Substitutions in a minibinder against an EthD domain-containing protein

The target was a bacterial EthD domain-containing protein, possibly a single domain of it. Its site combined helices, strands and loops, offering aromatic and aliphatic side chains alongside several charged ones.

Target sequence: MIKVLLFVKRKDGLSREEFRARYESGHVPLAIAELEHLRRYARNFVRPVKGLPEPGFDVVTEFWFEDWEAWKATSAYALGETGRTLAEDEAVFMDRASMRFVVVDEHVSDVDAVRASASAGSA

Starting minibinder, 87 residues: SEVFFSSLLFGFLVTILYSEDEKEEKDLEEMLKLWAKQISKEYGVDVTAEDLEEELDKVKAKKTASEVTMKDFFDVVKKVVKRKKKQ

Backbone model:
């Protein structure tokens, strides 16, 4: 499984509420329809906390693809009509120039299983 | 213009540009050839993978993968196209 993170700031003039609503109602269905290799898709909208500085983005979007070839194939589609369709929709509500992107090596623990093993190992 | 350059293309290009894996380096060459064709068609100039790589190497020399933004890639395209229009 390949996991990638996209850091997106809302377009100037949008509230966080407007940004979230537009992303979820408009962009999400479009992206799912256009990206046939997408296996899992999540958006993590920043919750402002009084007294903490602004993080420089409004959402961290997570994409999962089955393997490297699926990720490569998805990127190749971005050079055609799929890419144009997605880029046009991004331009409606995202600050595209400021986007940042990372590929991650995701490690997940089964907390209950680890706790159970630690207890069973203790005499 | 910039609307044909999606965040997914940007993400893959950043990934392989900063990769140290030789297999991914071949993927970079393939993708830059495709991207150069698209840019050439869009702007009516003859952009090559080598033209793009030259400008991307300058970005890589100044920024880590986590510092690169989509604007950096927009600027690469602008510089290459402007240079090619003077030829």
């Amino acid at each position: 499984m390949i996991k990638v993170l996209l850091f997106v700031k809302r377009k100037d003039g949008l509230s966080r509420e407007e940004f979230r609503a537009r992303y979820e109602s408009g962009h999400v269905p479009l992206a799912i329809a256009e990206l046939e290799h997408l296996r899992r898709y999540a958006r993590n909208f920043v919750r402002p906390v009084k007294g903490l500085p602004e993080p420089g983005f409004d959402v961290v979007t997570e994409f999962w693809f089955e393997d490297w070839e699926a990720w490569k194939a998805t990127s190749a589609y971005a050079l055609g009509e799929t890419g144009r369709t997605l880029a046009e929709d991004e331009a409606v509500f995202m600050d595209r120039a400021s986007m940042r992107f990372v590929v991650v090596d995701e490690h997940v623990s089964d907390v209950d299983a680890v706790r159970a093993s630690a207890s069973a190992g203790s005499a | 213009s910039e609307v044909f350059f999606s965040s997914l293309l940007f993400g893959f290009l950043v990934t392989i540009l900063y990769s140290e894996d030789e297999k991914e380096e071949k993927d970079l060459e393939e993708m830059l050839k495709l991207w150069a064709k698209q840019i050439s068609k869009e702007y009516g100039v003859d952009v090559t993978a080598e033209d793009l790589e030259e400008e991307l190497d300058k970005v890589k020399a100044k920024k880590t993968a986590s510092e690169v933004t989509m604007k950096d890639f927009f600027d690469v395209v602008k510089k290459v196209v402007k240079r090619k229009k003077k030829q």

All structures and binding effects described here were computed, not measured. Each mutant was built from and compared with the best design so far, called the parent sequence. Substitutions always refer to the binder.

The first mutant carried p.Thr15Val in helix 1, where threonine rested against target Trp68 and Val103. The variant was predicted to bind on par with the parent sequence, which was kept. Valine, similar in shape, touched the same two residues, suggesting that the threonine hydroxyl contributed little.

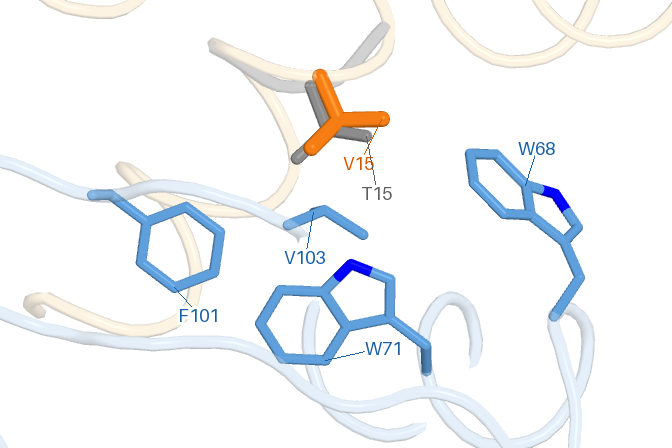
The p.Thr15Val substitution, with the old side chain in gray, the new one in orange, and target Trp68, Trp71, Phe101 and Val103 in blue. In every panel, a dashed line is a polar contact in that particular model; only those that persist from model to model count as bonds in the text.

Next, p.Gly11Leu and p.Phe12Tyr were combined in helix 1. Gly11 had grazed target Trp71 and Phe101, while Phe12 lay against target Trp68, Trp71, Lys72 and Ser75. Predicted binding went down, and the pair was dropped. Leucine packed against target Val4, Trp71 and Phe101, but tyrosine lost Trp68, and binder residues 7, 8 and 15 also shed contacts. The added bulk may have displaced the helix, though neither substitution could be blamed alone.

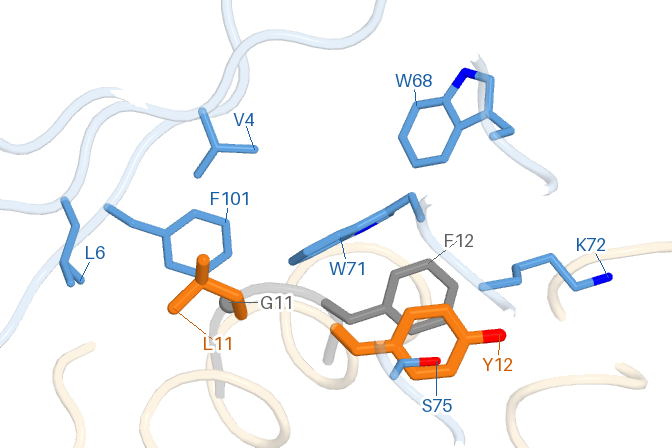
The p.Gly11Leu and p.Phe12Tyr substitutions with target Val4, Trp68, Trp71 and Phe101.

The substitution p.Leu8Asn replaced a helix 1 leucine nestled against target Leu35, Phe63 and Trp71. The computed call was no real difference, and the parent sequence stood. Asparagine retained only Leu35, so the contacts did not explain why a polar residue was tolerated in this hydrophobic spot.

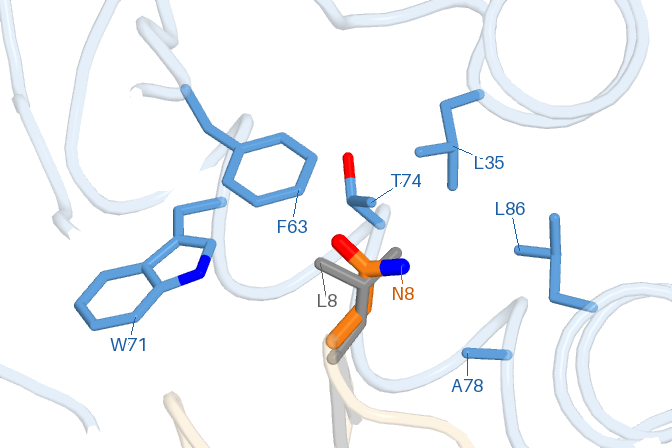
The p.Leu8Asn substitution with target Leu35, Phe63 and Trp71.

One mutant joined p.Leu9Ile, p.Phe12Met and p.Met70Ile. Leu9 had touched target Leu79, and Phe12 the patch around target Trp68 and Trp71. Met70, in helix 4, had contacted target Arg96, Ala97 and Met99, sharing a backbone hydrogen bond with the last. For predicted binding the set was strongly detrimental, and it was discarded. Ile9 added target Ala78 and Met12 kept the old partners, but Ile70 lost Met99 entirely, and the binder's N-terminal loop lost contacts. The missing backbone bond or aromatic ring could have been responsible.

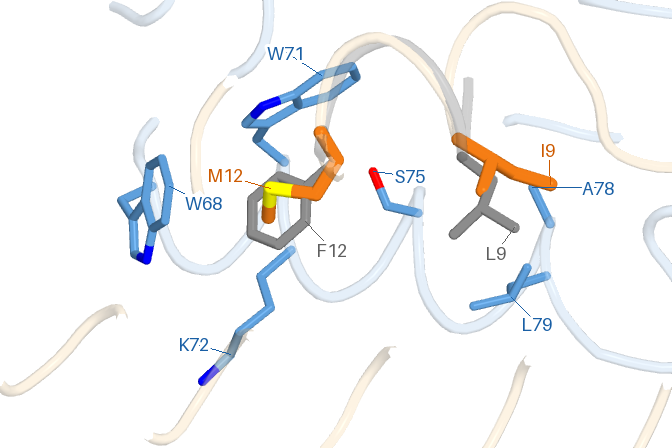
The p.Leu9Ile and p.Phe12Met substitutions with target Trp68, Trp71, Ala78 and Leu79.

In helix 2, p.Gln38Ala shortened a glutamine that leaned on target Leu79 and hydrogen-bonded to its backbone. The modelled interface was plausibly as stable as before, leaving the parent sequence in place. Alanine only brushed Leu79, while binder Glu42 gained a salt bridge to target Arg84. The glutamine's bond was perhaps dispensable, or its loss was offset.

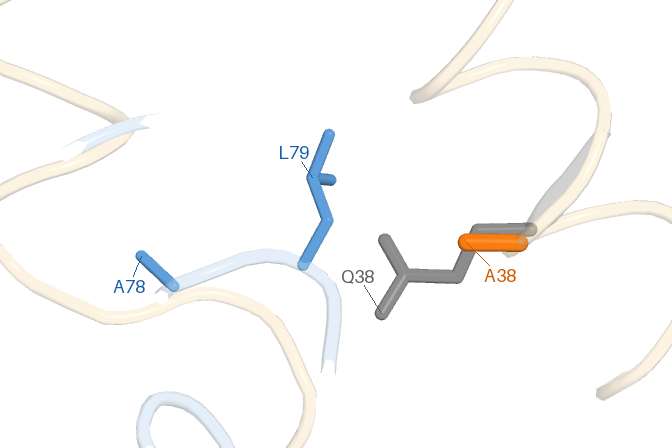
The p.Gln38Ala substitution with target Ala78 and Leu79.

The loop substitution p.Thr69Glu replaced a threonine that touched target Ser98 and Arg100 and hydrogen-bonded to the Ala97 backbone. This variant was expected to bind about as well as the parent sequence and was not adopted. Glutamate kept the packing, lost the hydrogen bond and formed no salt bridge with Arg100. That hydrogen bond apparently mattered little.

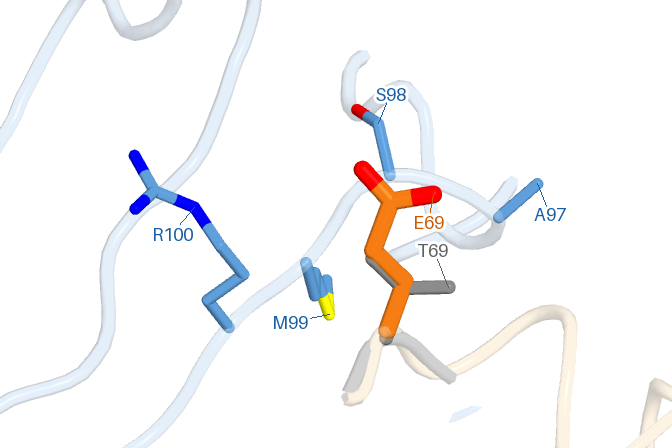
The p.Thr69Glu substitution with target Ala97, Ser98 and Arg100.

In the N-terminal loop, p.Glu2Asp altered a residue whose backbone hydrogen-bonded to target Arg96. Computed binding stayed about level, and the parent sequence was retained. Aspartate preserved the bond and added a salt bridge to Arg96. Surface ion pairs compete with water, which may explain the lack of benefit.

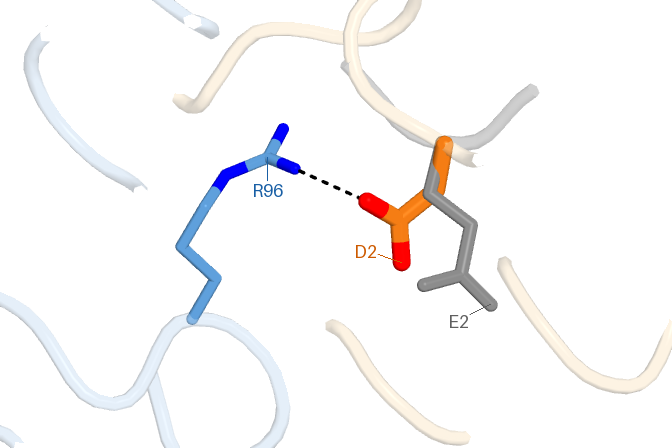
The p.Glu2Asp substitution with target Arg96.

The next mutant combined p.Ser7Ala and p.Leu9Glu in helix 1 with p.Leu34Tyr in helix 2. Ser7 had touched target Leu6 and Met99 and bonded to Glu90 through both backbone and side chain. Both binder leucines had contacted target Leu79. The predicted call was better, and this became the parent sequence. Ala7 lost only the side-chain bond, Glu9 moved to target Ala78, and Tyr34 reached target Tyr77 as well as Leu79. Binder Glu30 also bonded to Tyr77. Wider coverage of that target stretch, or alanine's preference for helices, may have helped, but the effects were not separable.

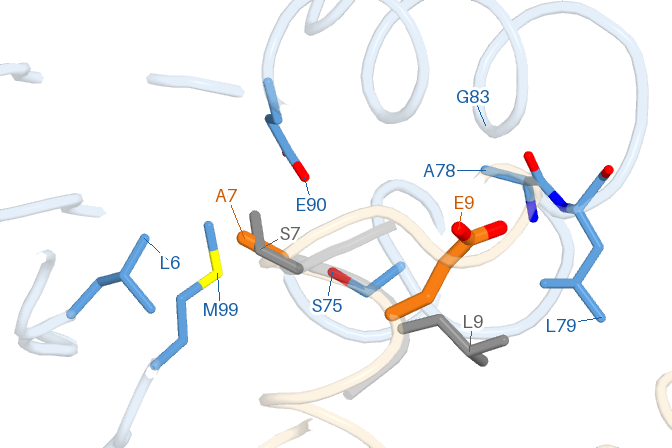
The p.Ser7Ala and p.Leu9Glu substitutions with target Leu6, Ala78, Leu79, Glu90 and Met99.

With p.Leu8Val, the change fell on a leucine now touching target Leu35, Phe63, Trp71 and Ser75. It was detrimental to predicted binding and was dropped. Valine held only Leu35 and Phe63, and the binder's contacts with target Tyr77 disappeared. Asparagine had also lost Trp71, without penalty in the earlier parent sequence, so valine's branching near the backbone, awkward in a helix, seemed a likelier cause than lost packing alone.

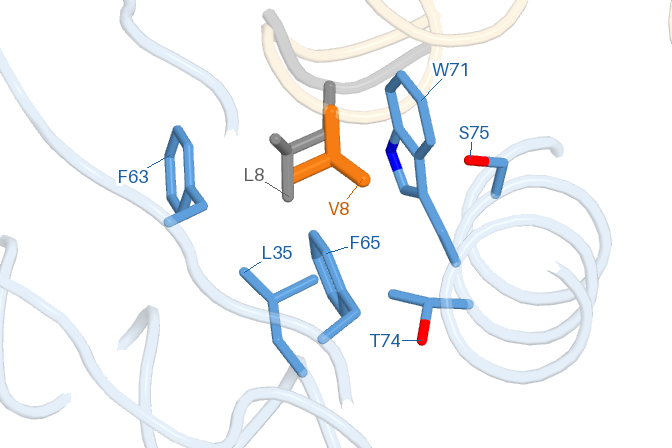
The p.Leu8Val substitution with target Leu35, Phe63, Trp71 and Ser75.

The substitution p.Glu9Phe replaced the glutamate resting on target Ala78. The modelled interface was plausibly more stable, and the mutant became the parent sequence. Phenylalanine covered both Ala78 and Leu79, while binder Phe4 gained packing on Leu79 and a backbone hydrogen bond with target Gly80. A ring probably suited this nonpolar surface better than a charge and may have helped seat the binder's loop.

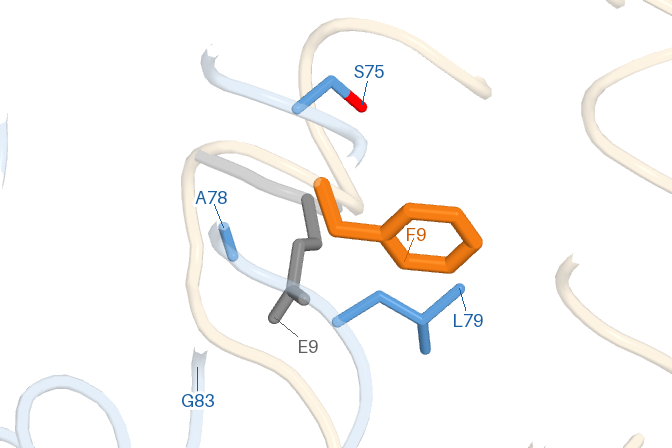
The p.Glu9Phe substitution with target Ser75, Ala78, Leu79 and Gly83.

Then p.Ser6Thr, p.Phe9Leu and p.Phe12Tyr came together. Ser6, in the loop, had touched target Ala78, shared a backbone hydrogen bond with it and bonded to target Glu90. Phe9 had covered target Ala78 and Leu79, and Phe12 the tryptophan patch. The variant was predicted to bind far more weakly than the parent sequence and was discarded. Thr6 packed more widely but lost both hydrogen bonds, Leu9 lost Ala78, and Tyr12 kept the old partners. The bond from binder Phe4 to target Gly80 also vanished. Poorer loop anchoring was a reasonable inference, without implicating any one substitution.

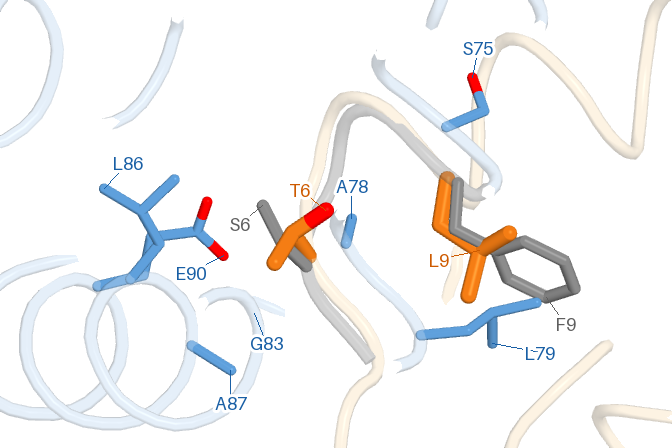
The p.Ser6Thr and p.Phe9Leu substitutions with target Ala78, Leu79, Leu86 and Glu90.

The substitution p.Tyr34Leu restored the starting residue where tyrosine now lay against target Ala76 and Leu79. Predicted binding went up, giving a new parent sequence. Leucine only skimmed those residues, but binder Met31, Gln38 and Met70 gained contacts with target Ser75, Gly80 and Ala97, respectively. The smaller side chain may have let helix 2 settle, a reminder that one member of a successful set need not be worth keeping.

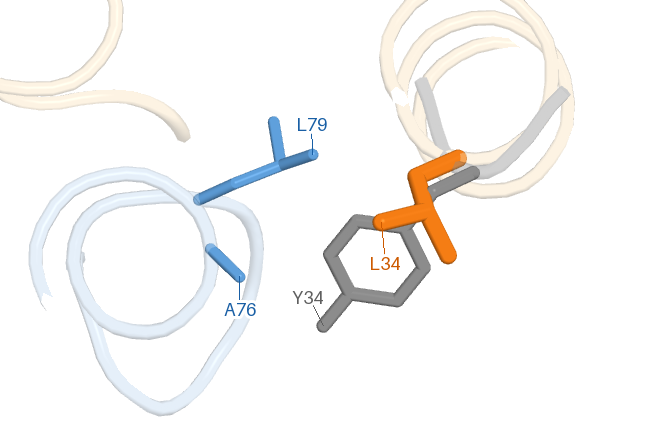
The p.Tyr34Leu substitution with target Ala76 and Leu79.

In helix 2, p.Glu42Arg reversed the charge of a residue salt-bridged to target Arg84. This was strongly detrimental to computed binding and was rejected. Arginine found no lasting partner, and binder Thr69 lost contacts too. Since the bridge had appeared in earlier mutants without evident benefit, repulsion from Arg84 probably added to the cost of losing it.

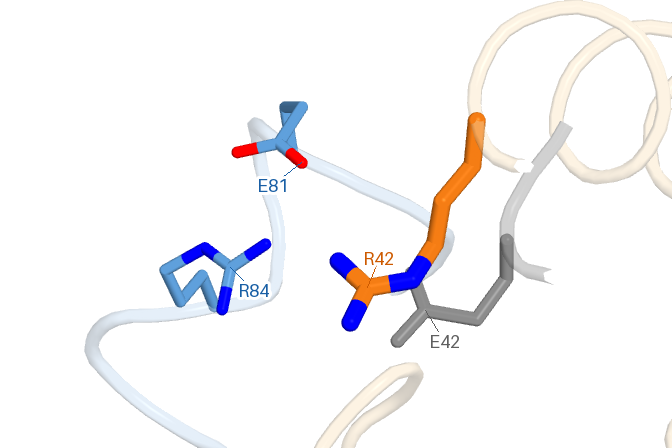
The p.Glu42Arg substitution with target Glu81 and Arg84.

Another mutant paired p.Val3Pro with p.Val14Tyr. Val3, in the loop, had touched target Ala87 and Glu88, whereas Val14 in helix 1 had no consistent target partner. The modelled interface was plausibly less stable, so the parent sequence stayed. Both new residues made only glancing contacts, and the backbone bonds from binder Phe4 and Ser6 to target Gly80 and Ala78 were lost. Rigid proline may have reshaped the loop, although tyrosine could have contributed.

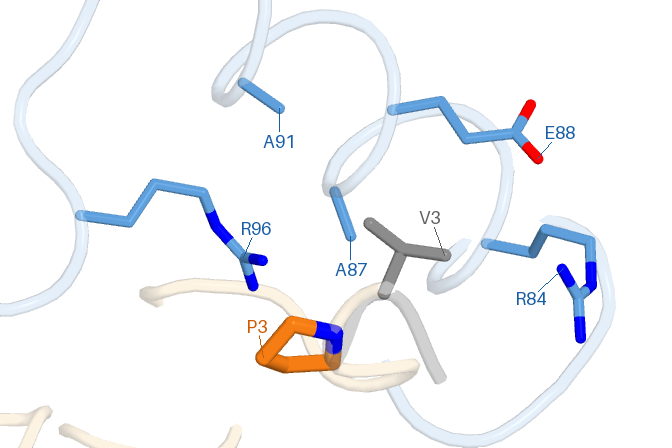
The p.Val3Pro substitution with target Ala87, Glu88 and Arg96.

The substitution p.Gly11His added a side chain where glycine lightly met target Trp71 and Phe101. Plausibly, the computed interface was less stable, and the change was dropped. Histidine packed against target Val4 and Phe101, but binder Phe10 and Thr69 lost target Arg100. As in the mutant with leucine here, local gains came with losses elsewhere, suggesting too little room.

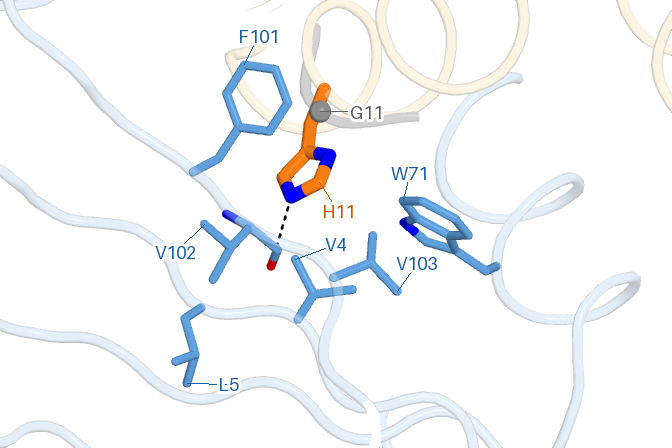
The p.Gly11His substitution with target Val4, Trp71 and Phe101.

The substitutions p.Glu24His and p.Lys71Gly were made together. Glu24 in helix 2 had touched target Trp68, and Lys71 in helix 4 had both packed against target Ala97 and shared a backbone hydrogen bond with it. The variant was predicted to bind more strongly than the parent sequence and replaced it. His24 still touched Trp68, Gly71 kept only the backbone bond, and binder Ser1 gained a hydrogen bond to target Arg96. Histidine may have suited the tryptophan ring, or removing lysine may have eased repulsion near the target's arginines, but neither was tested alone.

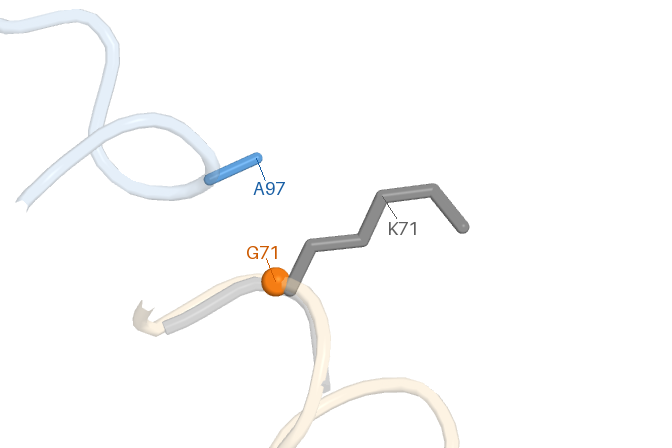
The p.Lys71Gly substitution with target Ala97.

That mutant was the best overall, with a confidently modelled interface and far better predicted binding than the start. It carried p.Ser7Ala, p.Leu9Phe, p.Glu24His and p.Lys71Gly.

Final sequence: SEVFFSALFFGFLVTILYSEDEKHEKDLEEMLKLWAKQISKEYGVDVTAEDLEEELDKVKAKKTASEVTMGDFFDVVKKVVKRKKKQ

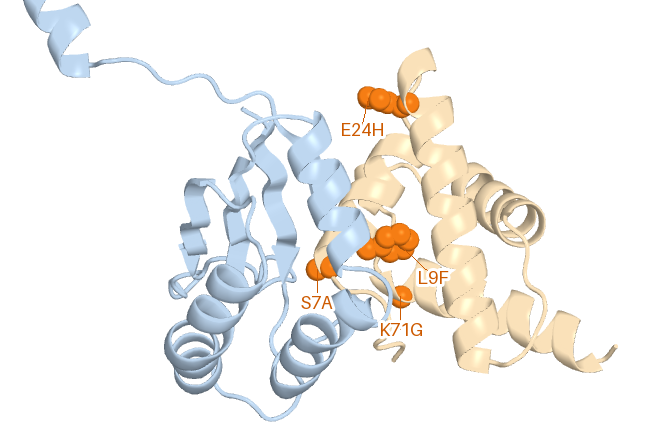
The whole final complex, with the target in pale blue, the binder in pale orange and side chains that differ from the start as orange spheres.

The predictions favored a largely hydrophobic face on binder helix 1: Ala7 against target Leu6 and Met99, Leu8 against Leu35 and Phe63, Phe9 over Ala78 and Leu79, Phe10 along Met99 to Phe101, and Phe12 on Trp68 and Trp71. Backbone hydrogen bonds from the binder's N-terminal loop and from positions 70 and 71 flanked this face, with glycine sufficient at 71. On helix 2, the favored design placed His24 on target Trp68, leucine rather than tyrosine at 34, acids at 27 and 30 opposite target Lys72, and an acid at 42 opposite target Arg84. Binder positions 2, 15, 38 and 69 tolerated the substitutions tried. The predictions argued against bulk at 11, valine at 8 and especially arginine at 42, and, less certainly because they came in combinations, against replacing binder Val3, Ser6, Phe12 or Met70.